Engineer: The target is a DUF2087 domain-containing protein from Pseudolysinimonas.

Target sequence: MPVPDESVRRFLVRGEDTIDRYPRRQTDRRMLLQWIADRTFPPGEPALTESEVNGRLYRYSEDVAVLRRYLVDAGMLDRSSDGTAYRRILISVVE

Starting minibinder: PPTPEEELRGLAPAERLAWRMMDADEVVDGPDYVPAKHFERYMRMAAEIVDRLEALRAKGEAQ

The predicted pose of the binder on its target:
């Protein structure tokens, strides 16, 4: 179920996709990360290089390495053991 | 509702450390938000620390 834009707008710079602030509540932060992952890394794409992931993330943050790490740590992206490949994980699917 | 400690316990190690450091420095601008540049700075520091400690821990297992 996609996260609506209005659900995360208060965390973004007005009129931009750039993150202005992170919510202290974990569930709101995961919602923000989910929103980014859904629109940036649709499932079913071939694995991406780190550079390709970074290139897609610059619109959200000046520190793309941190955001990329955060998406991996939150379980939205999977990083191969040698670090050469990233792919989208669907965490929001509940069985 | 979960306590602050219980909520931190569910986070990945780098994020958990970042929040502990931000709380200790009283960086949080209000109860609901942290400016992105502050959060990203603490996350970067926390990630580097966690990665280094895990690398040292792996080597220490072989001592």
């Amino acid at each position: 179920m996609p996260v609506p834009d209005e659900s995360v707008r208060r965390f973004l710079v007005r009129g931009e996709d750039t993150i202005d602030r992170y919510p202290r509540r974990q569930t709101d932060r995961r919602m923000l990360l989910q929103w980014i992952a859904d629109r940036t890394f649709p499932p079913g794409e071939p694995a991406l290089t780190e550079s390709e992931v970074n290139g897609r993330l610059y619109r959200y943050s000046e520190d793309v390495a941190v955001l990329r790490r955060y998406l991996v740590d939150a379980g939205m992206l999977d990083r191969s053991s040698d670090g050469t490949a990233y792919r989208r994980i669907l965490i929001s699917v509940v069985e | 509702p979960p306590t602050p400690e219980e909520e931190l316990r569910g986070l990945a190690p780098a994020e958990r450390l970042a929040w502990r450091m931000m709380d200790a420095d009283e960086v949080v601008d209000g109860p609901d938000y942290v400016p992105a540049k502050h959060f990203e700075r603490y996350m970067r520091m926390a990630a580097e620390i966690v990665d280094r400690l895990e690398a040292l821990r792996a080597k220490g297992e072989a001592q």

Analyst: Every structure and outcome here is a computed prediction, not a laboratory measurement.

Engineer: What do the binder edits P31K and E40I do?

Analyst: Loop residue Pro31 only grazes target Arg24, while Glu40, in helix 3, hydrogen-bonds to target Ser61 and rests against Asp63 and Val66. The pair is predicted to leave stability about the same, so the starting design stays the baseline. Lys31 remains peripheral, and Ile40 keeps the packing without the hydrogen bond, which suggests that bond is dispensable.

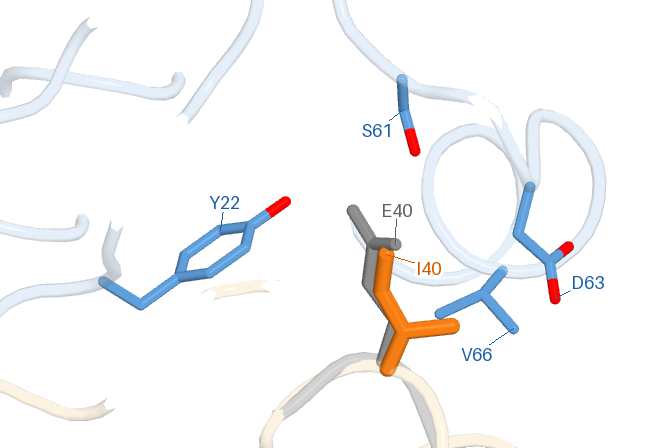
E40I, with the old side chain in gray, the new one in orange, and target Tyr22, Ser61, Asp63 and Val66 in blue. In every panel, a dashed line is a polar contact in that particular model; some don't hold up in repeat predictions, and the text doesn't count them.

Engineer: What about A12K with V34A?

Analyst: Ala12, in a loop, lies against target Asp73, and Val34, in the strand, pairs its backbone with target Tyr22. This design is expected to hurt badly, and it has no reliable bound arrangement to inspect. Alanine may support the strand less well than valine, or lysine may crowd the loop.

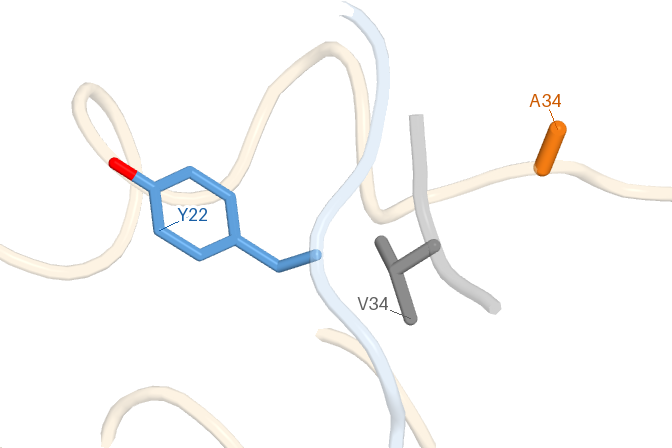
V34A, overlaid on the baseline's pose, beside target Tyr22.

Engineer: And E40H with L56E, both in helix 3?

Analyst: Glu40 meets target Ser61, Asp63 and Val66, whereas Leu56 has no lasting target contact. These edits are predicted to stabilize the complex, and both enter the baseline. His40 hydrogen-bonds to target Tyr22, Ser61 and Asp63 and nestles against Tyr22, Asp63 and Val66. A ring that also hydrogen-bonds plausibly suits this partly polar patch. Glu56 makes no steady contact, though its contribution cannot be separated out.

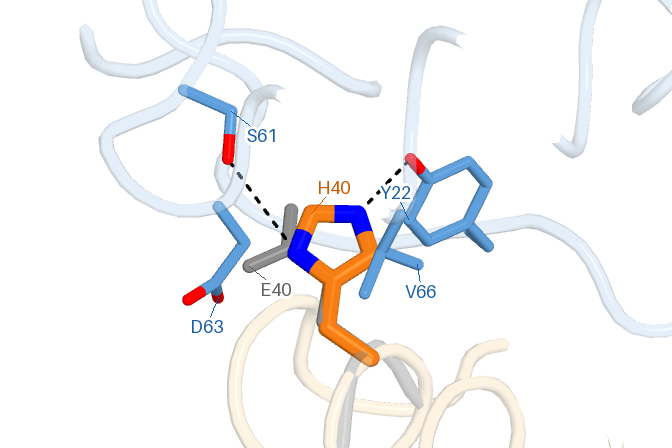
E40H among target Tyr22, Ser61, Asp63 and Val66.

Engineer: How does A36Y fare?

Analyst: Ala36, early in helix 3, tucks against target Ile19, Asp20 and Tyr22, with a backbone hydrogen bond to Asp20. Tyrosine is predicted to destabilize the complex severely. The binder can no longer be placed with confidence, probably because the ring is too large for a space that fits a methyl group.

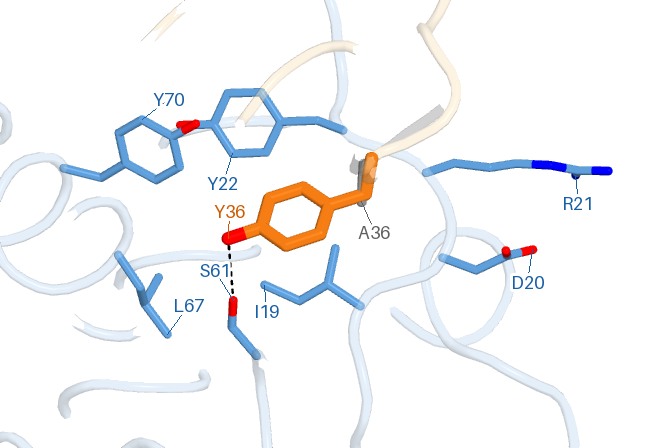
A36Y with target residues including Ile19, Asp20, Arg21 and Tyr22.

Engineer: What if that position takes A36I, together with P31W?

Analyst: The design replaces the same tucked-in alanine and the proline that skims target Arg24. It is expected to hurt a great deal. Ile36 keeps alanine's contacts and Trp31 stays marginal, but binder Glu7 and Leu11 lose contacts with target Gln26. Bulk at position 36 may shift the binder, consistent with A36Y, though tryptophan could share the blame.

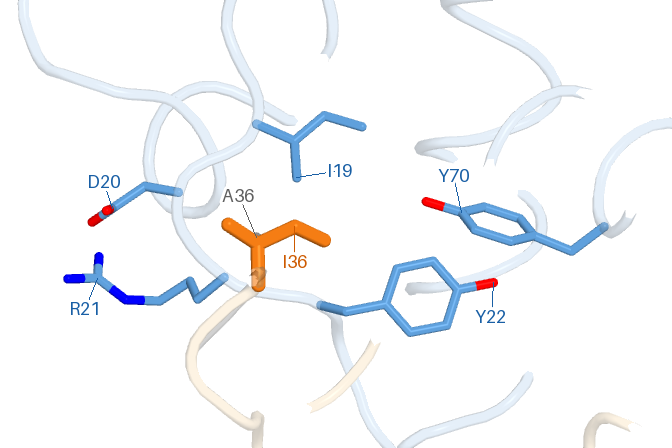
A36I with target Ile19, Asp20, Arg21, Tyr22 and Tyr70.

Engineer: What comes of W19F plus H40S?

Analyst: Trp19, in helix 2, leans on target Arg24 and Arg29, and His40 bonds to target Tyr22, Ser61 and Asp63. Together the edits are predicted to destabilize the complex strongly. Phe19 meets target Tyr22, Pro23 and Arg24 but leaves Arg29, Ser40 lacks histidine's hydrogen bonds, and binder Glu15 loses its bond to target Tyr70. Either smaller side chain may let the interface slip.

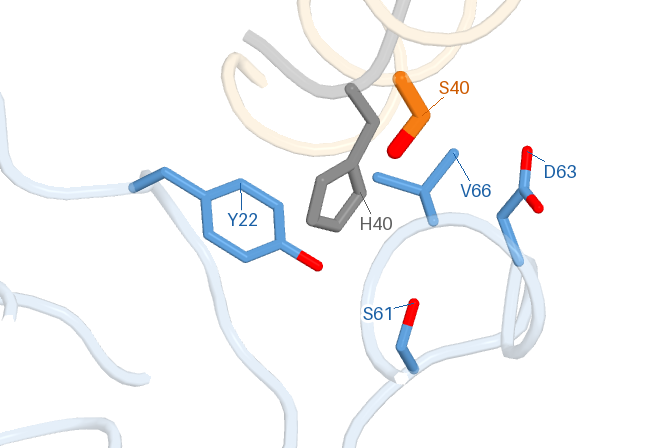
H40S beside target Tyr22, Ser61, Asp63 and Val66.

Engineer: How about R9Y and Y33G?

Analyst: Loop residue Arg9 brushes target Gln26, while Tyr33, in the strand, covers target Phe11, Arg21, Tyr22 and Pro23. The design is expected neither to help nor to hurt, so the baseline stands. Tyr9 and Gly33 hydrogen-bond through their backbones to target Gln26 and Arg21, respectively. New salt bridges, from binder Asp29 to target Arg24 and binder Asp32 to target Arg10, may offset the lost ring.

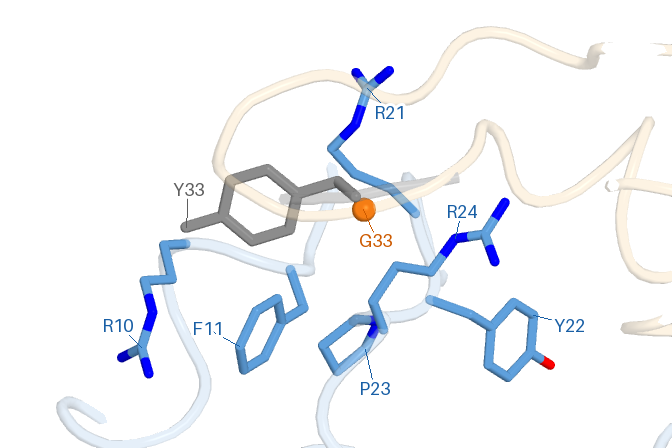
Y33G with target Arg10, Phe11 and Arg21 through Arg24.

Engineer: And R9E alone?

Analyst: Arg9 again starts with only a glancing contact to target Gln26. Glutamate is expected to help, and it joins the baseline. Its backbone hydrogen-bonds to Gln26, but Tyr9's did too, so charge may be the better explanation. An acid probably suits the neighborhood of target Arg24, Arg25 and Arg29 better than another arginine does.

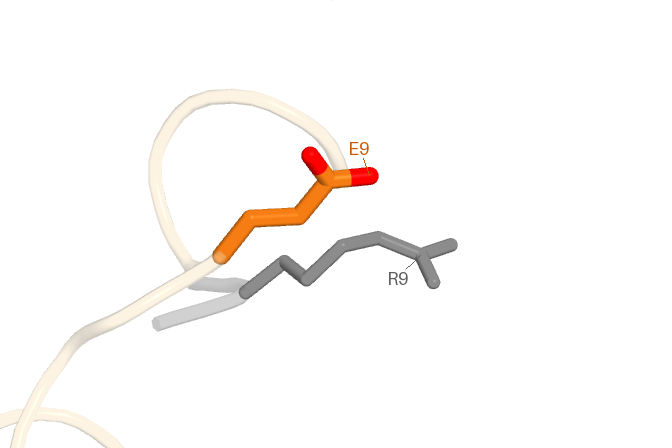
R9E, with no target residue near enough to be drawn.

Engineer: What does E7I do?

Analyst: Glu7, in helix 1, lies along target Arg25 and hydrogen-bonds with target Gln26 through both backbone and side chain. The edit is predicted to destabilize the complex. Ile7 holds no steady contact, and binder Glu9 also lets go of Gln26. Glu7 seems to fasten this end of the binder through polar interactions that isoleucine's side chain cannot supply.

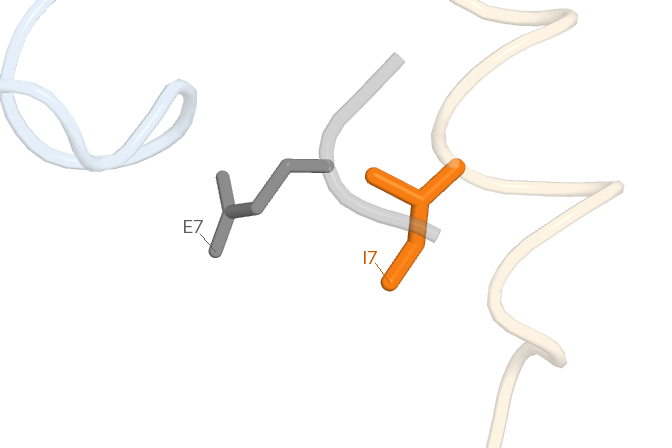
E7I, with the earlier binder overlaid on the new pose and no target residue within drawing range.

Engineer: Suppose L8V is paired with Y33E?

Analyst: Leu8, in helix 1, just reaches target Gln26, and Tyr33 rests on target Phe11, Arg21 and Pro23. This pairing is expected to hurt. Glu33 gains a salt bridge to Arg21 but leaves Pro23, Val8 has no lasting contact, and binder Glu7 loses its backbone bond to Gln26. Since an earlier design tolerates losing Tyr33, valine's poorer fit to helices is a plausible but unproven cause.

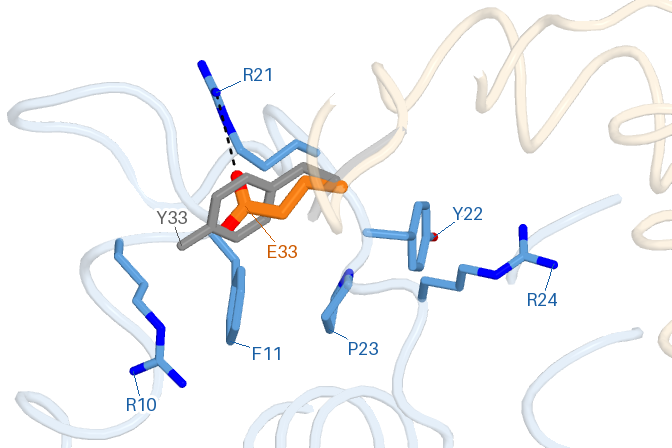
Y33E with target Arg10, Phe11 and Arg21 through Arg24.

Engineer: What about L8T with L11W?

Analyst: Both leucines are near target Gln26, with Leu8 grazing it and loop residue Leu11 pressed against it. The combination is predicted to destabilize the complex. Trp11 still meets Gln26, but Thr8 does not, and binder Glu7 and Glu9 lose their hydrogen bonds to it. Branching near the backbone at position 8, or bulk at 11, could distort this segment.

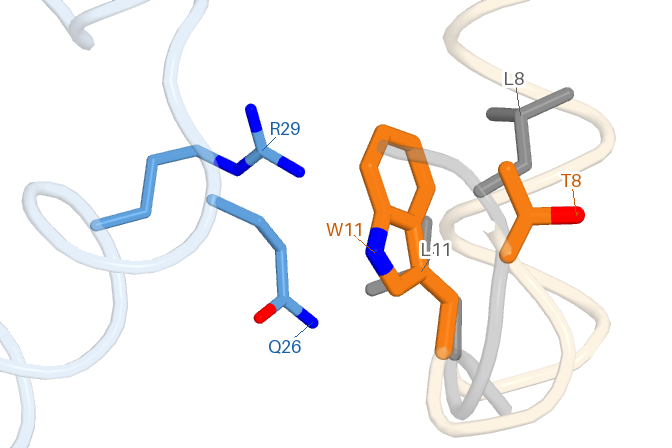
L11W and L8T near target Gln26 and Arg29.

Engineer: How does A47G compare?

Analyst: Ala47, in helix 3, sits against target Arg69. Predicted stability is essentially unchanged, and the baseline keeps alanine. Gly47 scarcely reaches Arg69, so that small contact probably contributes little.

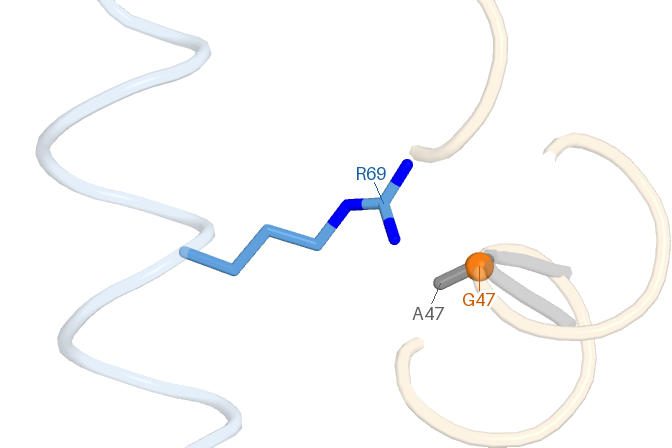
A47G beside target Arg69.

Engineer: And F39L?

Analyst: Phe39, also in helix 3, contacts target Tyr22, Arg29 and Tyr70. The edit is expected to make little difference and is not carried forward. Leu39 still reaches both tyrosines, suggesting that hydrophobic filling matters more here than aromaticity.

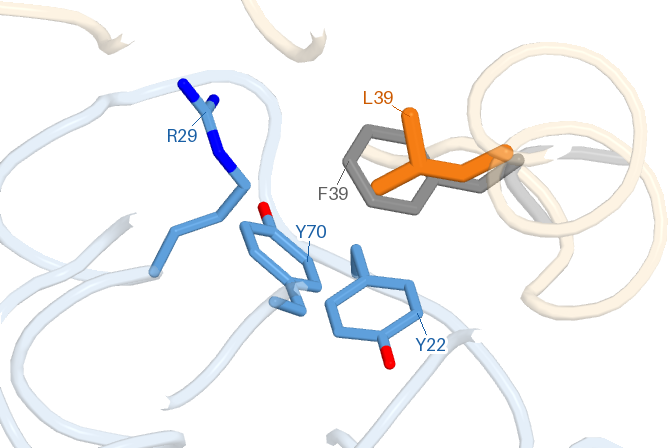
F39L among target Tyr22, Arg29 and Tyr70.

Engineer: What happens with P35S and M43F?

Analyst: Pro35, in the strand, skims target Asp20 and Arg21, and Met43, in helix 3, rests on target Tyr70. This design is predicted to stabilize the complex and becomes the baseline. Ser35 stays peripheral, while Phe43 spans target Val66, Arg69 and Tyr70, and the backbone of binder Val27 gains a bond to target Arg24. The broad ring may cover the target helix better, although neither edit appears alone.

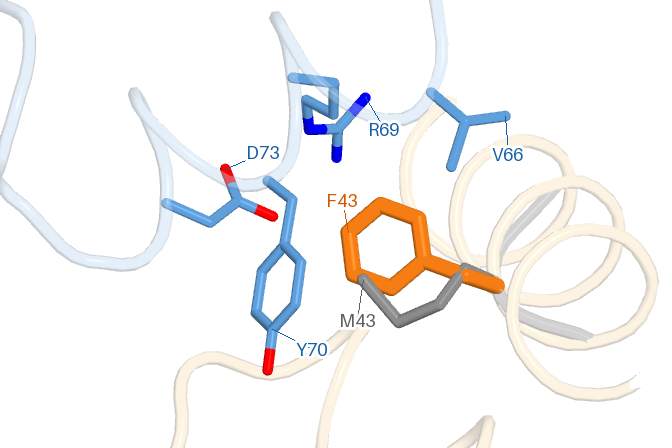
M43F with target Val66, Arg69, Tyr70 and Asp73.

Engineer: What is the effect of D32E?

Analyst: Loop residue Asp32 pairs its backbone with that of target Arg24. The edit is predicted to be neutral, so aspartate stays. Glu32 keeps the bond, as one might expect of a backbone contact. Binder Asp23 loses its salt bridge to Arg24 while binder Gly30 gains a backbone bond there, perhaps an even trade.

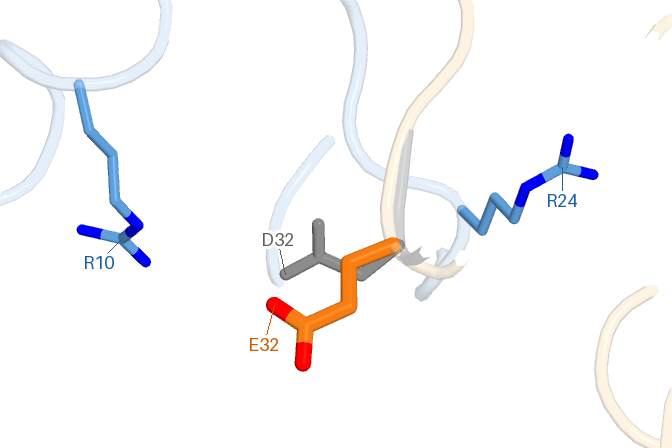
D32E near target Arg10 and Arg24.

Engineer: How about L11Y?

Analyst: Leu11 sits in its loop against target Gln26. Tyrosine here is expected to hurt severely. It touches target Gln26 and Arg29 and hydrogen-bonds to the backbone of Arg24, but binder Glu7 and Glu9 lose backbone bonds to Gln26, as does binder Val27 to Arg24. As with Trp11, a large ring may win its own contacts by displacing its neighbors.

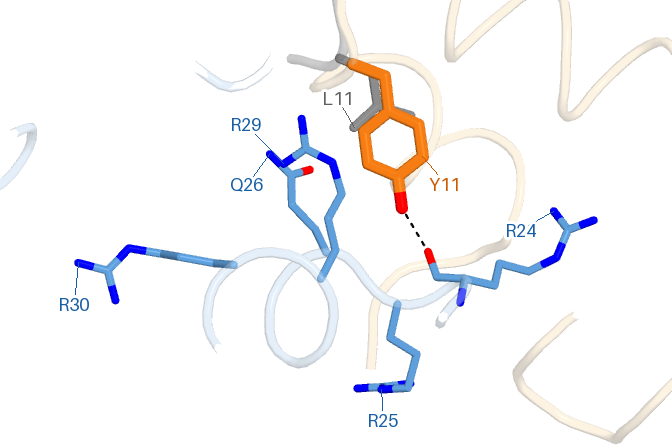
L11Y with target Arg24, Arg25, Gln26, Arg29 and Arg30.

Engineer: And W19Y with R44L?

Analyst: Trp19 lies against target Arg24 and Arg29, while Arg44, in helix 3, forms a salt bridge with target Asp63 and touches Val66. These edits are predicted to destabilize the complex greatly. Tyr19 hardly reaches Arg24, Leu44 keeps only Val66, and binder Glu7 and Glu9 lose backbone bonds to target Gln26. Losing either tryptophan's broad face or the charge pair could be responsible.

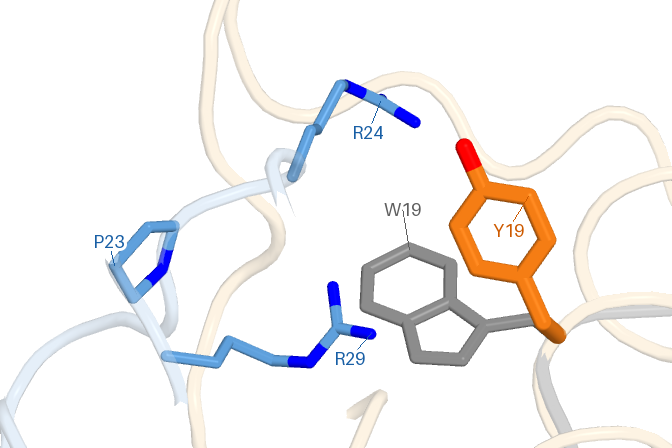
W19Y beside target Pro23, Arg24 and Arg29.

Engineer: Which design is best overall?

Analyst: The one carrying R9E, P35S, E40H, M43F and L56E. It is predicted to form a far more stable complex than the start, with a confidently modelled interface.

Final sequence: PPTPEEELEGLAPAERLAWRMMDADEVVDGPDYVSAKHFHRYFRMAAEIVDRLEAERAKGEAQ

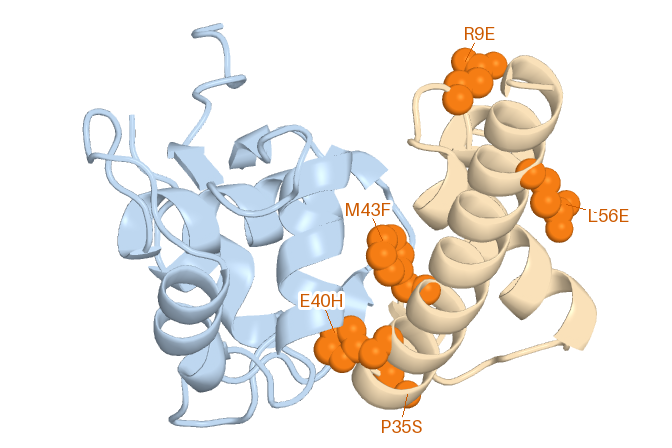
The whole final complex, with the target pale blue, the binder pale orange and the side chains that differ from the start as orange spheres.

Engineer: What does this target want from a binder?

Analyst: The predictions favor acids around the target's Arg24, Arg25 and Arg29, supplied by binder Glu7, Glu9, Glu15 and Asp23, with Trp19 lying against the arginines. Binder positions 32, 34 and 36 pair their backbones with target Arg24, Tyr22 and Asp20. Along binder helix 3, the favored pattern is a small Ala36, a hydrophobic residue at 39, a hydrogen-bonding His40, a broad Phe43, and Arg44 opposite target Asp63. The preferences at 19, 40, 43 and 44 rest on paired edits.

The predictions argue against bulk at binder position 36, large rings at 11, isoleucine at 7 and possibly valine or threonine at 8. Designs that loosen the hydrogen bonds to target Gln26 repeatedly fare worse, even when the edited residue gains contacts of its own.